Biochemist: How does a small helical protein cover a long, greasy stretch of leucines, isoleucines and phenylalanines while accommodating the polar groups along its edges? That is the problem posed by this WXG100 family type VII secretion target from Amycolatopsis.

The target sequence is: MSYLEISTSPAEIRSLGDQIALNGADLAKLASAANSEHDQKVGPDMSVFGNDDLGKQFKPTYRGTPASTGVPGFDATNAGQFFASMKQIGDELGDLGGGLRSAIDTQMGAELDNDAEISKINPPA

The starting binder, with 77 residues and two helices, is: MTSRETIEIYEQDFKDLLELFMKLTKKNKKKFKKLVKEVNDKSLEKAFKKIDKQFEDNEKKNEKFEKLIKMIFKDLD

Predicted starting complex, target first:
Amino acid sequence: MSYLEISTSPAEIRSLGDQIALNGADLAKLASAANSEHDQKVGPDMSVFGNDDLGKQFKPTYRGTPASTGVPGFDATNAGQFFASMKQIGDELGDLGGGLRSAIDTQMGAELDNDAEISKINPPA
Amino acid sequence: MTSRETIEIYEQDFKDLLELFMKLTKKNKKKFKKLVKEVNDKSLEKAFKKIDKQFEDNEKKNEKFEKLIKMIFKDLD
Repeated sequence: MSYLEISTSPAEIRSLGDQIALNGADLAKLASAANSEHDQKVGPDMSVFGNDDLGKQFKPTYRGTPASTGVPGFDATNAGQFFASMKQIGDELGDLGGGLRSAIDTQMGAELDNDAEISKINPPA
Repeated sequence: MTSRETIEIYEQDFKDLLELFMKLTKKNKKKFKKLVKEVNDKSLEKAFKKIDKQFEDNEKKNEKFEKLIKMIFKDLD
């Protein structure tokens, strides 16, 4: 008998996994929407920041060290990399919530299989 | 609108998004970590650690960006 704080009916565990997956999906949608809105605001060649001394100095900071995001539709700038990472976290939370549900279902199935194996030696007492 | 004002709005947008992101995940992150350990599944534990690392990296990147913006403003003032 385990600790009651962890008192974790399979239904409770599945419900919490589903909640995490929904939050992950919401986060991924938020990241994608933010990326789109940010691209529109910034404009071509980062035109929103202007060409005065401050704007010229800021554009390399905004661009940062370009690195592929690995996420379609997200560019290599600091902003694109930030939003792509947030989307990936959201997607991975979705996968993780599904994985939690699968793992608990597998664990419950293993317990049933163990009972079936033991029942062959089951004392009819 | 000045370049400074535009840059400050941009910085604030990143801060607001990071805060909302942390709010959406904070409660469930703690609960999920506990459940991943209870289920004792190595694949889930590895996935959780990867997510946690990505959160930390994003926070550090945002802090570095804020510092660079402050340095730029100081150099131009």

Structural biologist: We can compare each variant with the baseline, the best design up to that point. Both the structures and the binding effects are computed estimates that experiments would have to confirm.

Biochemist: The first trial is F21S, in binder helix 1, where the phenylalanine rests against target L27, M86 and I89. Is it predicted to enhance binding?

Structural biologist: Yes, predicted binding improves greatly, and F21S enters the baseline. Serine keeps only target L27, but binder F14, L17 and L18 gain contacts with target Y62, A31 and F82, respectively. The bulky ring may have kept the rest of the helix from settling.

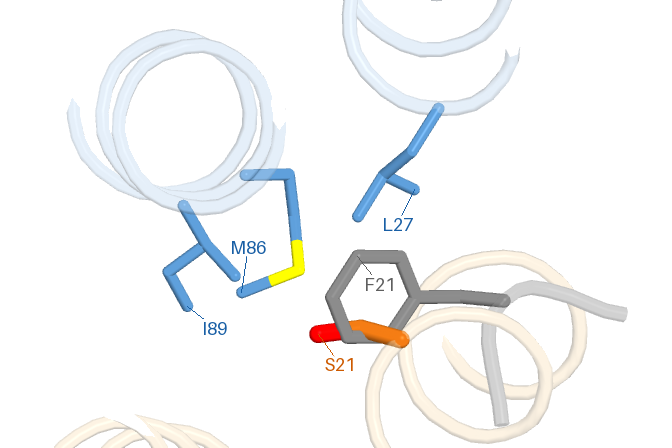
F21S beside target L27, M86 and I89, with the old side chain gray, the new one orange and target residues blue. In every panel, a dashed line is a polar contact in that particular model; the text goes by what most predictions agree on, which may be fewer bonds.

Biochemist: Next door, binder L20 leans on target L27. Does the L20V variant bind more tightly than the baseline in the model?

Structural biologist: No, modelled binding is far weaker. Valine only grazes target L27 and L30, and binder L18 loses target F82. Valine's shorter reach and poorer fit to a helix probably both matter.

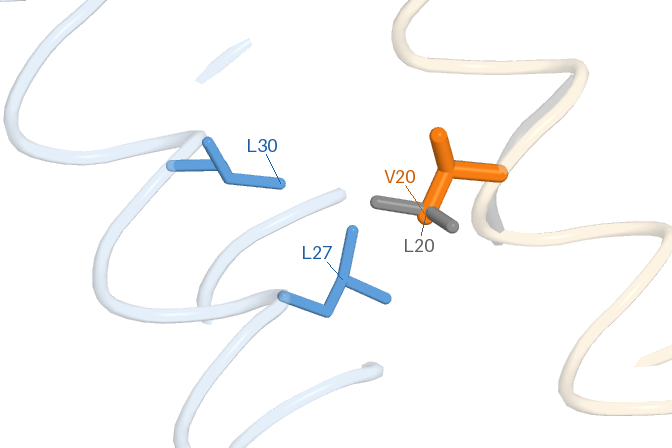
L20V near target L27 and L30.

Biochemist: Consider D13Q/N40Y/N58Q. Binder D13 hydrogen-bonds to target H38, N40 in the binder's loop has no lasting partner, and N58 in helix 2 brushes target I89, E92, L93 and L96. Should we expect binding to be kept, gained or lost?

Structural biologist: A large loss is expected. The variant cannot be placed reliably on the target, so there are no new contacts to interpret, and no single mutation can be blamed.

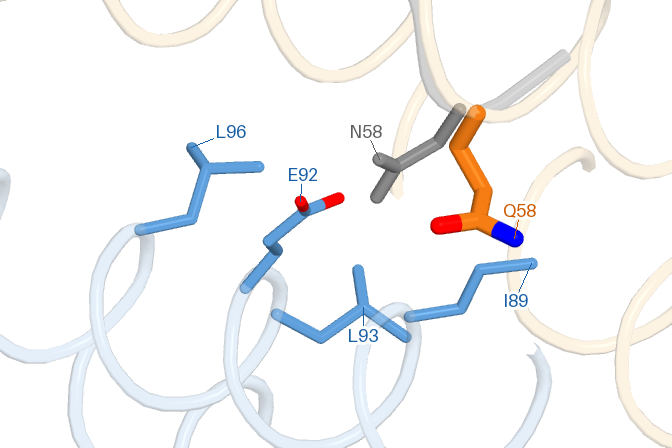
N58Q near target I89, E92, L93 and L96, with the variant laid onto the earlier pose.

Biochemist: F73S removes a helix 2 ring that touches target F58. Does computed binding rise?

Structural biologist: No, it stays about flat in the prediction. Serine has no steady partner, while binder N58, F65 and M71 pick up target I89, Q81 and T61, respectively, perhaps compensating. The baseline keeps F73.

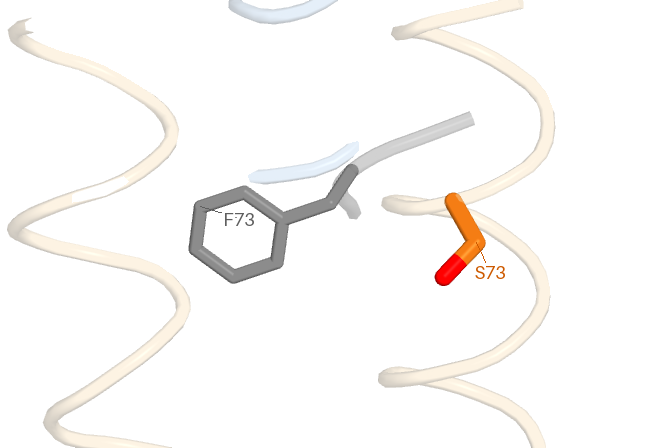
F73S, with the old binder laid onto the new pose and no target residue close enough to draw.

Biochemist: Near the end of helix 1, binder E38 hydrogen-bonds to target T8. Does E38I enhance predicted binding?

Structural biologist: No, it sharply reduces predicted binding. Isoleucine reaches target I13, but its side chain cannot hydrogen-bond. The added nonpolar contact seems a poor exchange for that polar link.

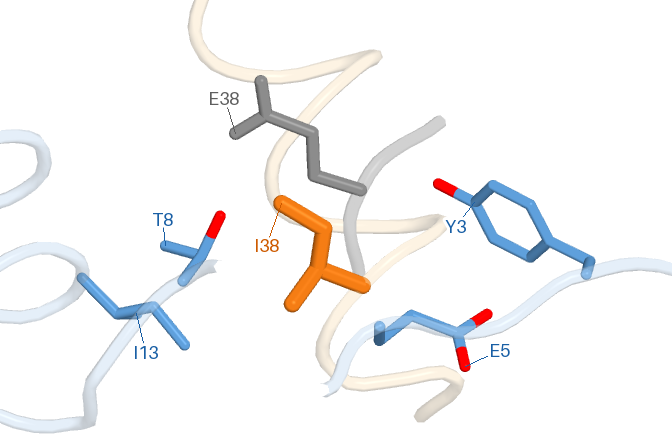
E38I near target T8 and I13, with the old binder laid onto the new pose.

Biochemist: Binder F14, in helix 1, sits among target H38, Y62, A79, F82 and F83. Is F14H modelled to bind more tightly?

Structural biologist: No, modelled binding is much weaker. The binder shifts, and histidine retains only target F82 and F83. This largely aromatic pocket probably prefers the larger, less polar ring.

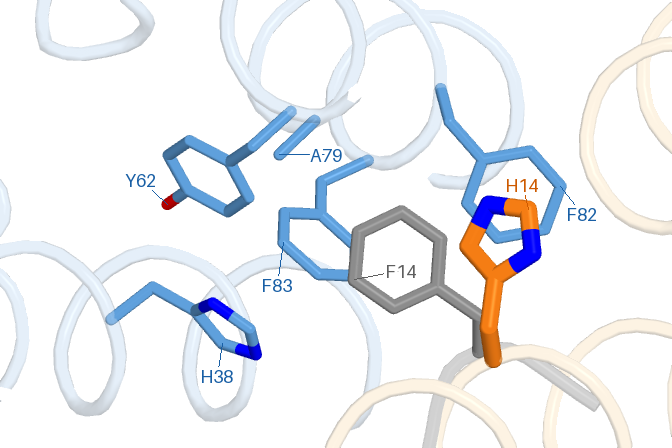
F14H among target H38, Y62, A79, F82 and F83.

Biochemist: R4E/L18E/S43D introduces three acids. In helix 1, binder R4 touches target L54, and L18 lies on target F82 and M86; in helix 2, S43 hydrogen-bonds to target Q107. Is binding likely to hold, grow or fall?

Structural biologist: It is predicted to fall steeply, and no dependable bound arrangement emerges. Placing charge against nonpolar side chains could be costly, but the three effects cannot be separated.

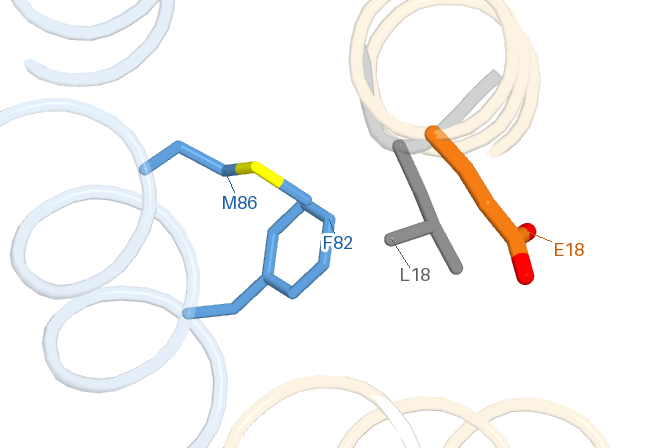
L18E with target F82 and M86.

Biochemist: At the end of helix 2, binder D75 hydrogen-bonds to target Q57 and T61. Tell me whether predicted binding rises after D75V.

Structural biologist: No, the prediction stays level, so the baseline keeps aspartate. Valine lies against target L54, Q57 and F58, apparently trading hydrogen bonds for packing of similar worth.

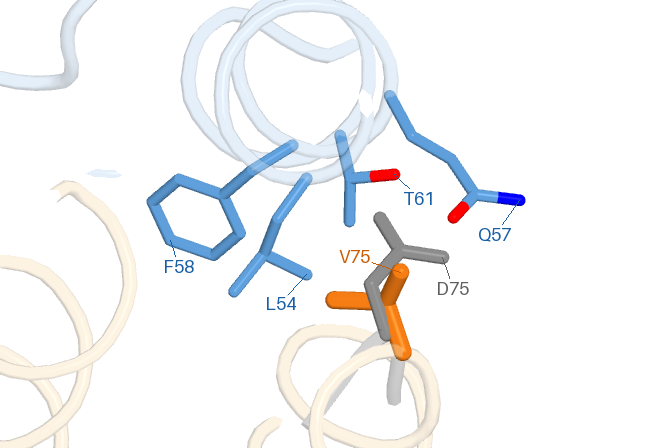
D75V beside target L54, Q57, F58 and T61.

Biochemist: A turn earlier, binder M71 just skims target T61 and N78. Is M71I expected to enhance binding?

Structural biologist: No, expected binding is essentially unaltered, and the mutation is set aside. Isoleucine finds target T69, but this may be too peripheral a contact to matter.

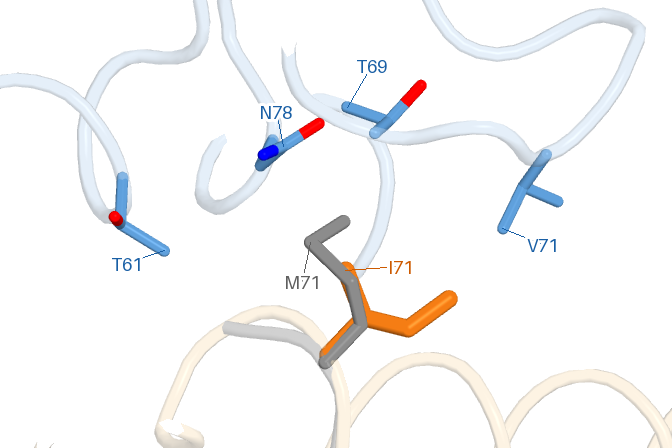
M71I near target T61, T69, V71 and N78.

Biochemist: Binder L17, in helix 1, is surrounded by target L27, L30, A31, F82, F83 and M86. Does L17E give a tighter complex in the model?

Structural biologist: No, modelled binding is far weaker. The binder moves, leaving glutamate against target A34 and F83 and close to the negative charge of target E37. Lost hydrophobic packing and charge repulsion are both plausible causes.

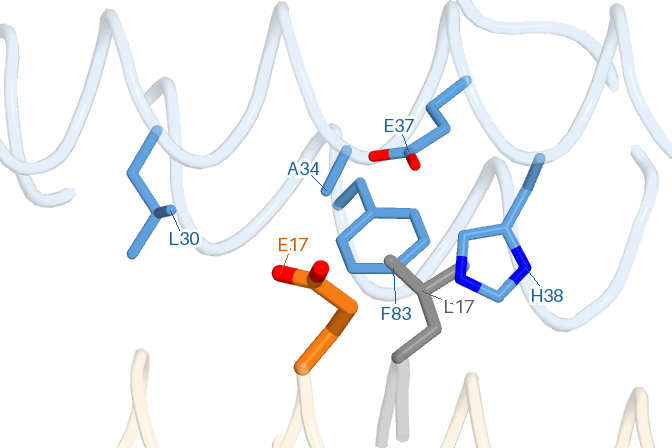
L17E near target A34, E37 and F83, with the old binder laid onto the new pose.

Biochemist: S3Q/Y10L/E38R spans helix 1. Binder S3 hydrogen-bonds to target D52 and the F49 backbone, binder Y10 touches target H38, V42 and F49, and binder E38 bonds to target T8. Is binding expected to be kept, gained or lost?

Structural biologist: A loss is expected. Glutamine preserves the hydrogen bonds, and leucine loses target V42. Arginine exchanges target T8 for hydrogen bonds to target S7 and a salt bridge with target E12. These new links apparently fail to offset the combined losses.

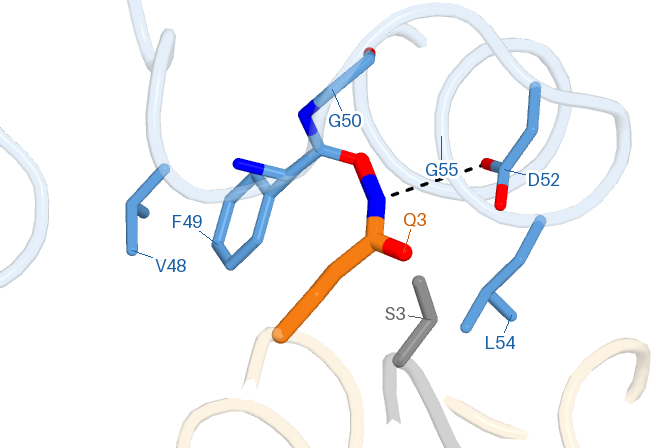
S3Q near target F49 and D52, with the old binder laid onto the new pose.

Biochemist: Midway along helix 2, binder N58 makes only glancing contact with target I89, E92, L93 and L96. Does computed binding rise after N58I?

Structural biologist: Yes, computed binding rises, and the baseline becomes F21S/N58I. Isoleucine settles against target E92 and L93. A nonpolar side chain probably suits the leucine and the glutamate's carbon stem better than an amide does.

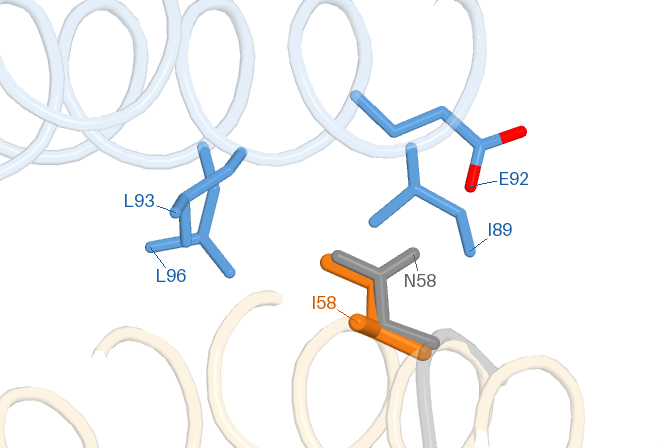
N58I beside target I89, E92, L93 and L96.

Biochemist: Now take S3N/S21Y/K31H, all in helix 1. Binder S3 bonds to target F49 and D52, binder S21 touches target L27, and binder K31 rests on target L16. Does this enhance predicted binding?

Structural biologist: No, it greatly reduces predicted binding, and the pose changes. Asparagine and histidine find no stable partners, while tyrosine meets target M86 and I89. A ring at position 21 may again hinder seating, though this trial does not isolate it.

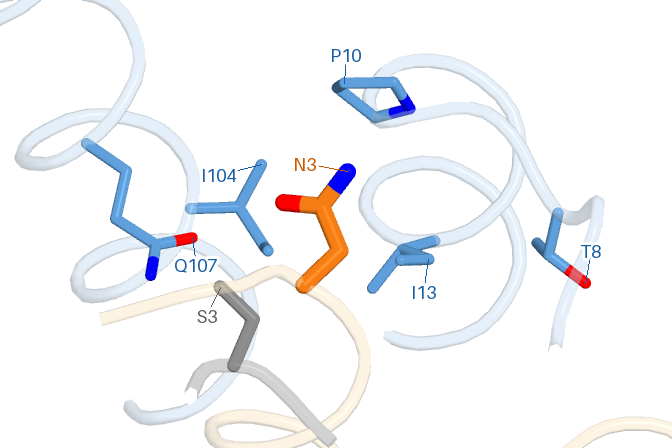
S3N with target T8, P10, I13, I104 and Q107, the old binder laid onto the new pose.

Biochemist: What about L18P/L20H/I51Y? Binder L18 covers target F82 and M86, binder L20 meets target L27, and I51 in helix 2 touches target L96 and L100. Is modelled binding tighter?

Structural biologist: No, it is much weaker in the model. Proline keeps only target F82, histidine scarcely reaches target D26, and tyrosine lies on target L93 and L96. Proline could distort helix 1, but the other mutations may share the cost.

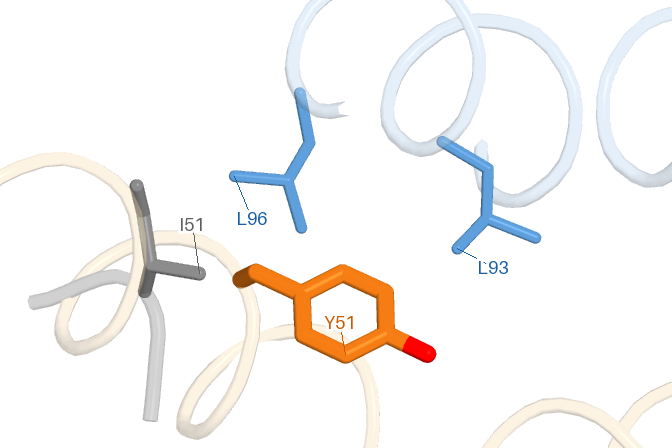
I51Y near target L93 and L96, with the old binder laid onto the new pose.

Biochemist: Y10L now comes alone, replacing the helix 1 ring that touches target H38, V42 and F49. Is it expected to keep, gain or lose binding?

Structural biologist: It is expected to lose binding. Leucine again misses target V42, and binder F14 and I72 both lose target Y62. Tyrosine's reach seems useful, so this mutation may also have contributed to the S3Q/Y10L/E38R result.

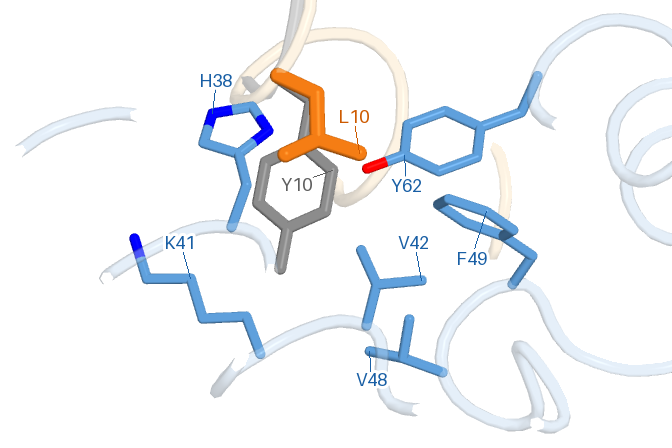
Y10L among target H38, V42, F49 and Y62.

Biochemist: Binder A47, early in helix 2, hardly reaches target A103. Tell me whether predicted binding rises after A47D.

Structural biologist: No, predicted binding stays flat, and alanine remains. Aspartate makes fuller contact with target A103, and its charge may be tolerated because water can still reach it.

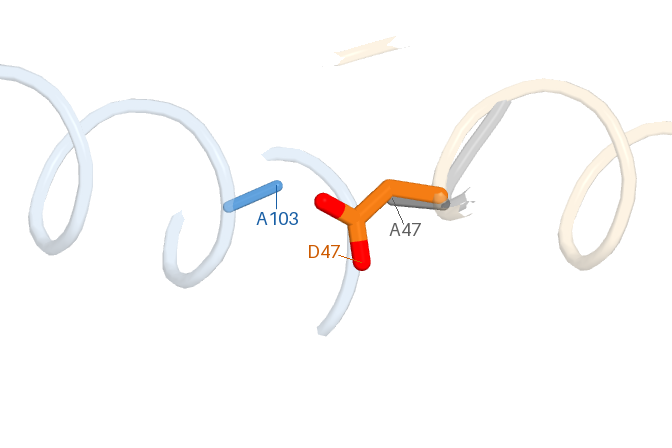
A47D beside target A103.

Biochemist: Take L18F/F48L/I51E. Binder L18 contacts target F82 and M86; in helix 2, F48 touches target L100, and I51 touches target L96 and L100. Does the set enhance computed binding?

Structural biologist: No, computed binding is about the same, so the baseline stands. Phenylalanine keeps target F82, leucine meets target I13 and L100, and glutamate lies along target L96, G99 and L100. Its carbon stem may stand in for isoleucine, or gains and losses may cancel.

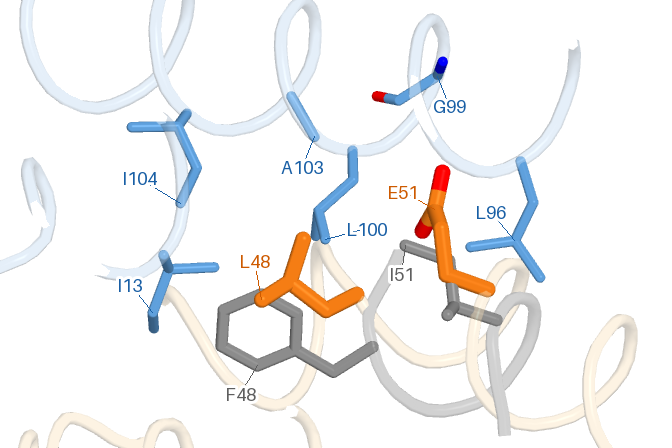
I51E and F48L near target I13, L96, G99 and L100.

Biochemist: Next is N28Q/F32Q/D75V. In helix 1, binder N28 touches target I20 and binder F32 touches target L100, while D75 has its bonds to target Q57 and T61. Is tighter binding predicted?

Structural biologist: No, predicted binding is weaker. Binder Q28 keeps target I20, but Q32 leaves target L100 and merely brushes L16. Valine again meets target L54, Q57 and F58. Since D75V alone was neutral earlier, losing the ring is a plausible cause, though N28Q cannot be excluded.

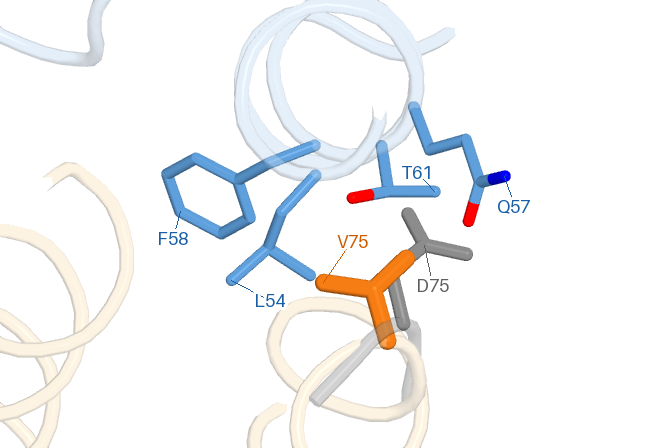
D75V with target L54, Q57, F58 and T61.

Biochemist: And V39Y/F65T/D75V? Binder V39 ends helix 1 against target I13, F65 in helix 2 covers target F82, S85, M86 and I89, and binder D75 bonds to target Q57 and T61. Should binding hold, grow or fall?

Structural biologist: It is predicted to grow, and all three mutations join the baseline. Tyrosine spreads across target T8, S9, P10, I13 and I104 and hydrogen-bonds to target Q107. Threonine keeps only target F82, and valine meets target L54, Q57 and F58. The tyrosine's broad footprint is suggestive, but neither V39Y nor F65T appears alone, so the gain belongs to the combination.

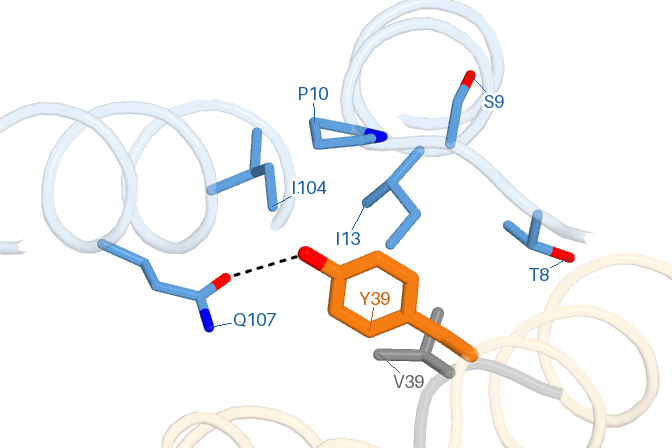
V39Y among target T8, S9, P10, I13, I104 and Q107.

Biochemist: Which design is best overall?

Structural biologist: F21S/V39Y/N58I/F65T/D75V has a confidently modelled interface and is predicted to bind far better than the start.

Its sequence is: MTSRETIEIYEQDFKDLLELSMKLTKKNKKKFKKLVKEYNDKSLEKAFKKIDKQFEDIEKKNEKTEKLIKMIFKVLD

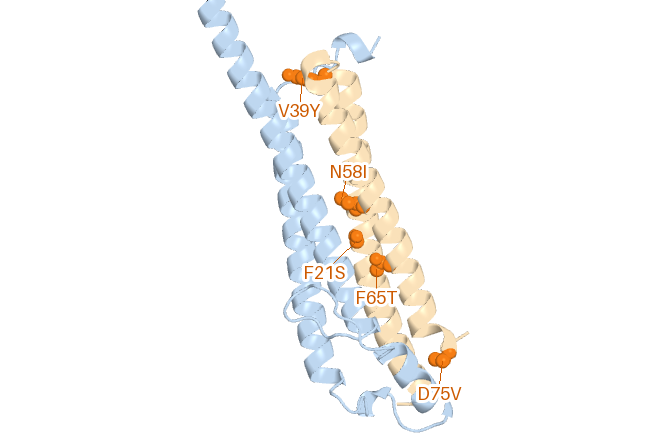
The final complex, with the target pale blue, the binder pale orange and side chains that differ from the start as orange spheres.

Biochemist: What does this target want from a binder, then?

Structural biologist: The predictions favor a hydrophobic face on binder helix 1, with tyrosine at 10, phenylalanine at 14 and leucines at 17 and 20, covering the target from F49 across F82 and F83 to L27. They favor a small residue at binder position 21, and a glutamate at 38 that can hydrogen-bond to target T8. On helix 2, they prefer isoleucine at 58, against target E92 and L93. Aromatic residues at binder positions 32 and 39 also look useful, although that evidence comes only from combined mutations. Positions 47, 71, 73 and 75 each tolerate the substitution tried.

The predictions argue against a polar ring at binder position 14, an acid at 17, shorter side chains at 10 or 20, a bulky ring at 21, and giving up the hydrogen bond at 38. Even on this greasy surface, added hydrophobic bulk appears to help only where it fits.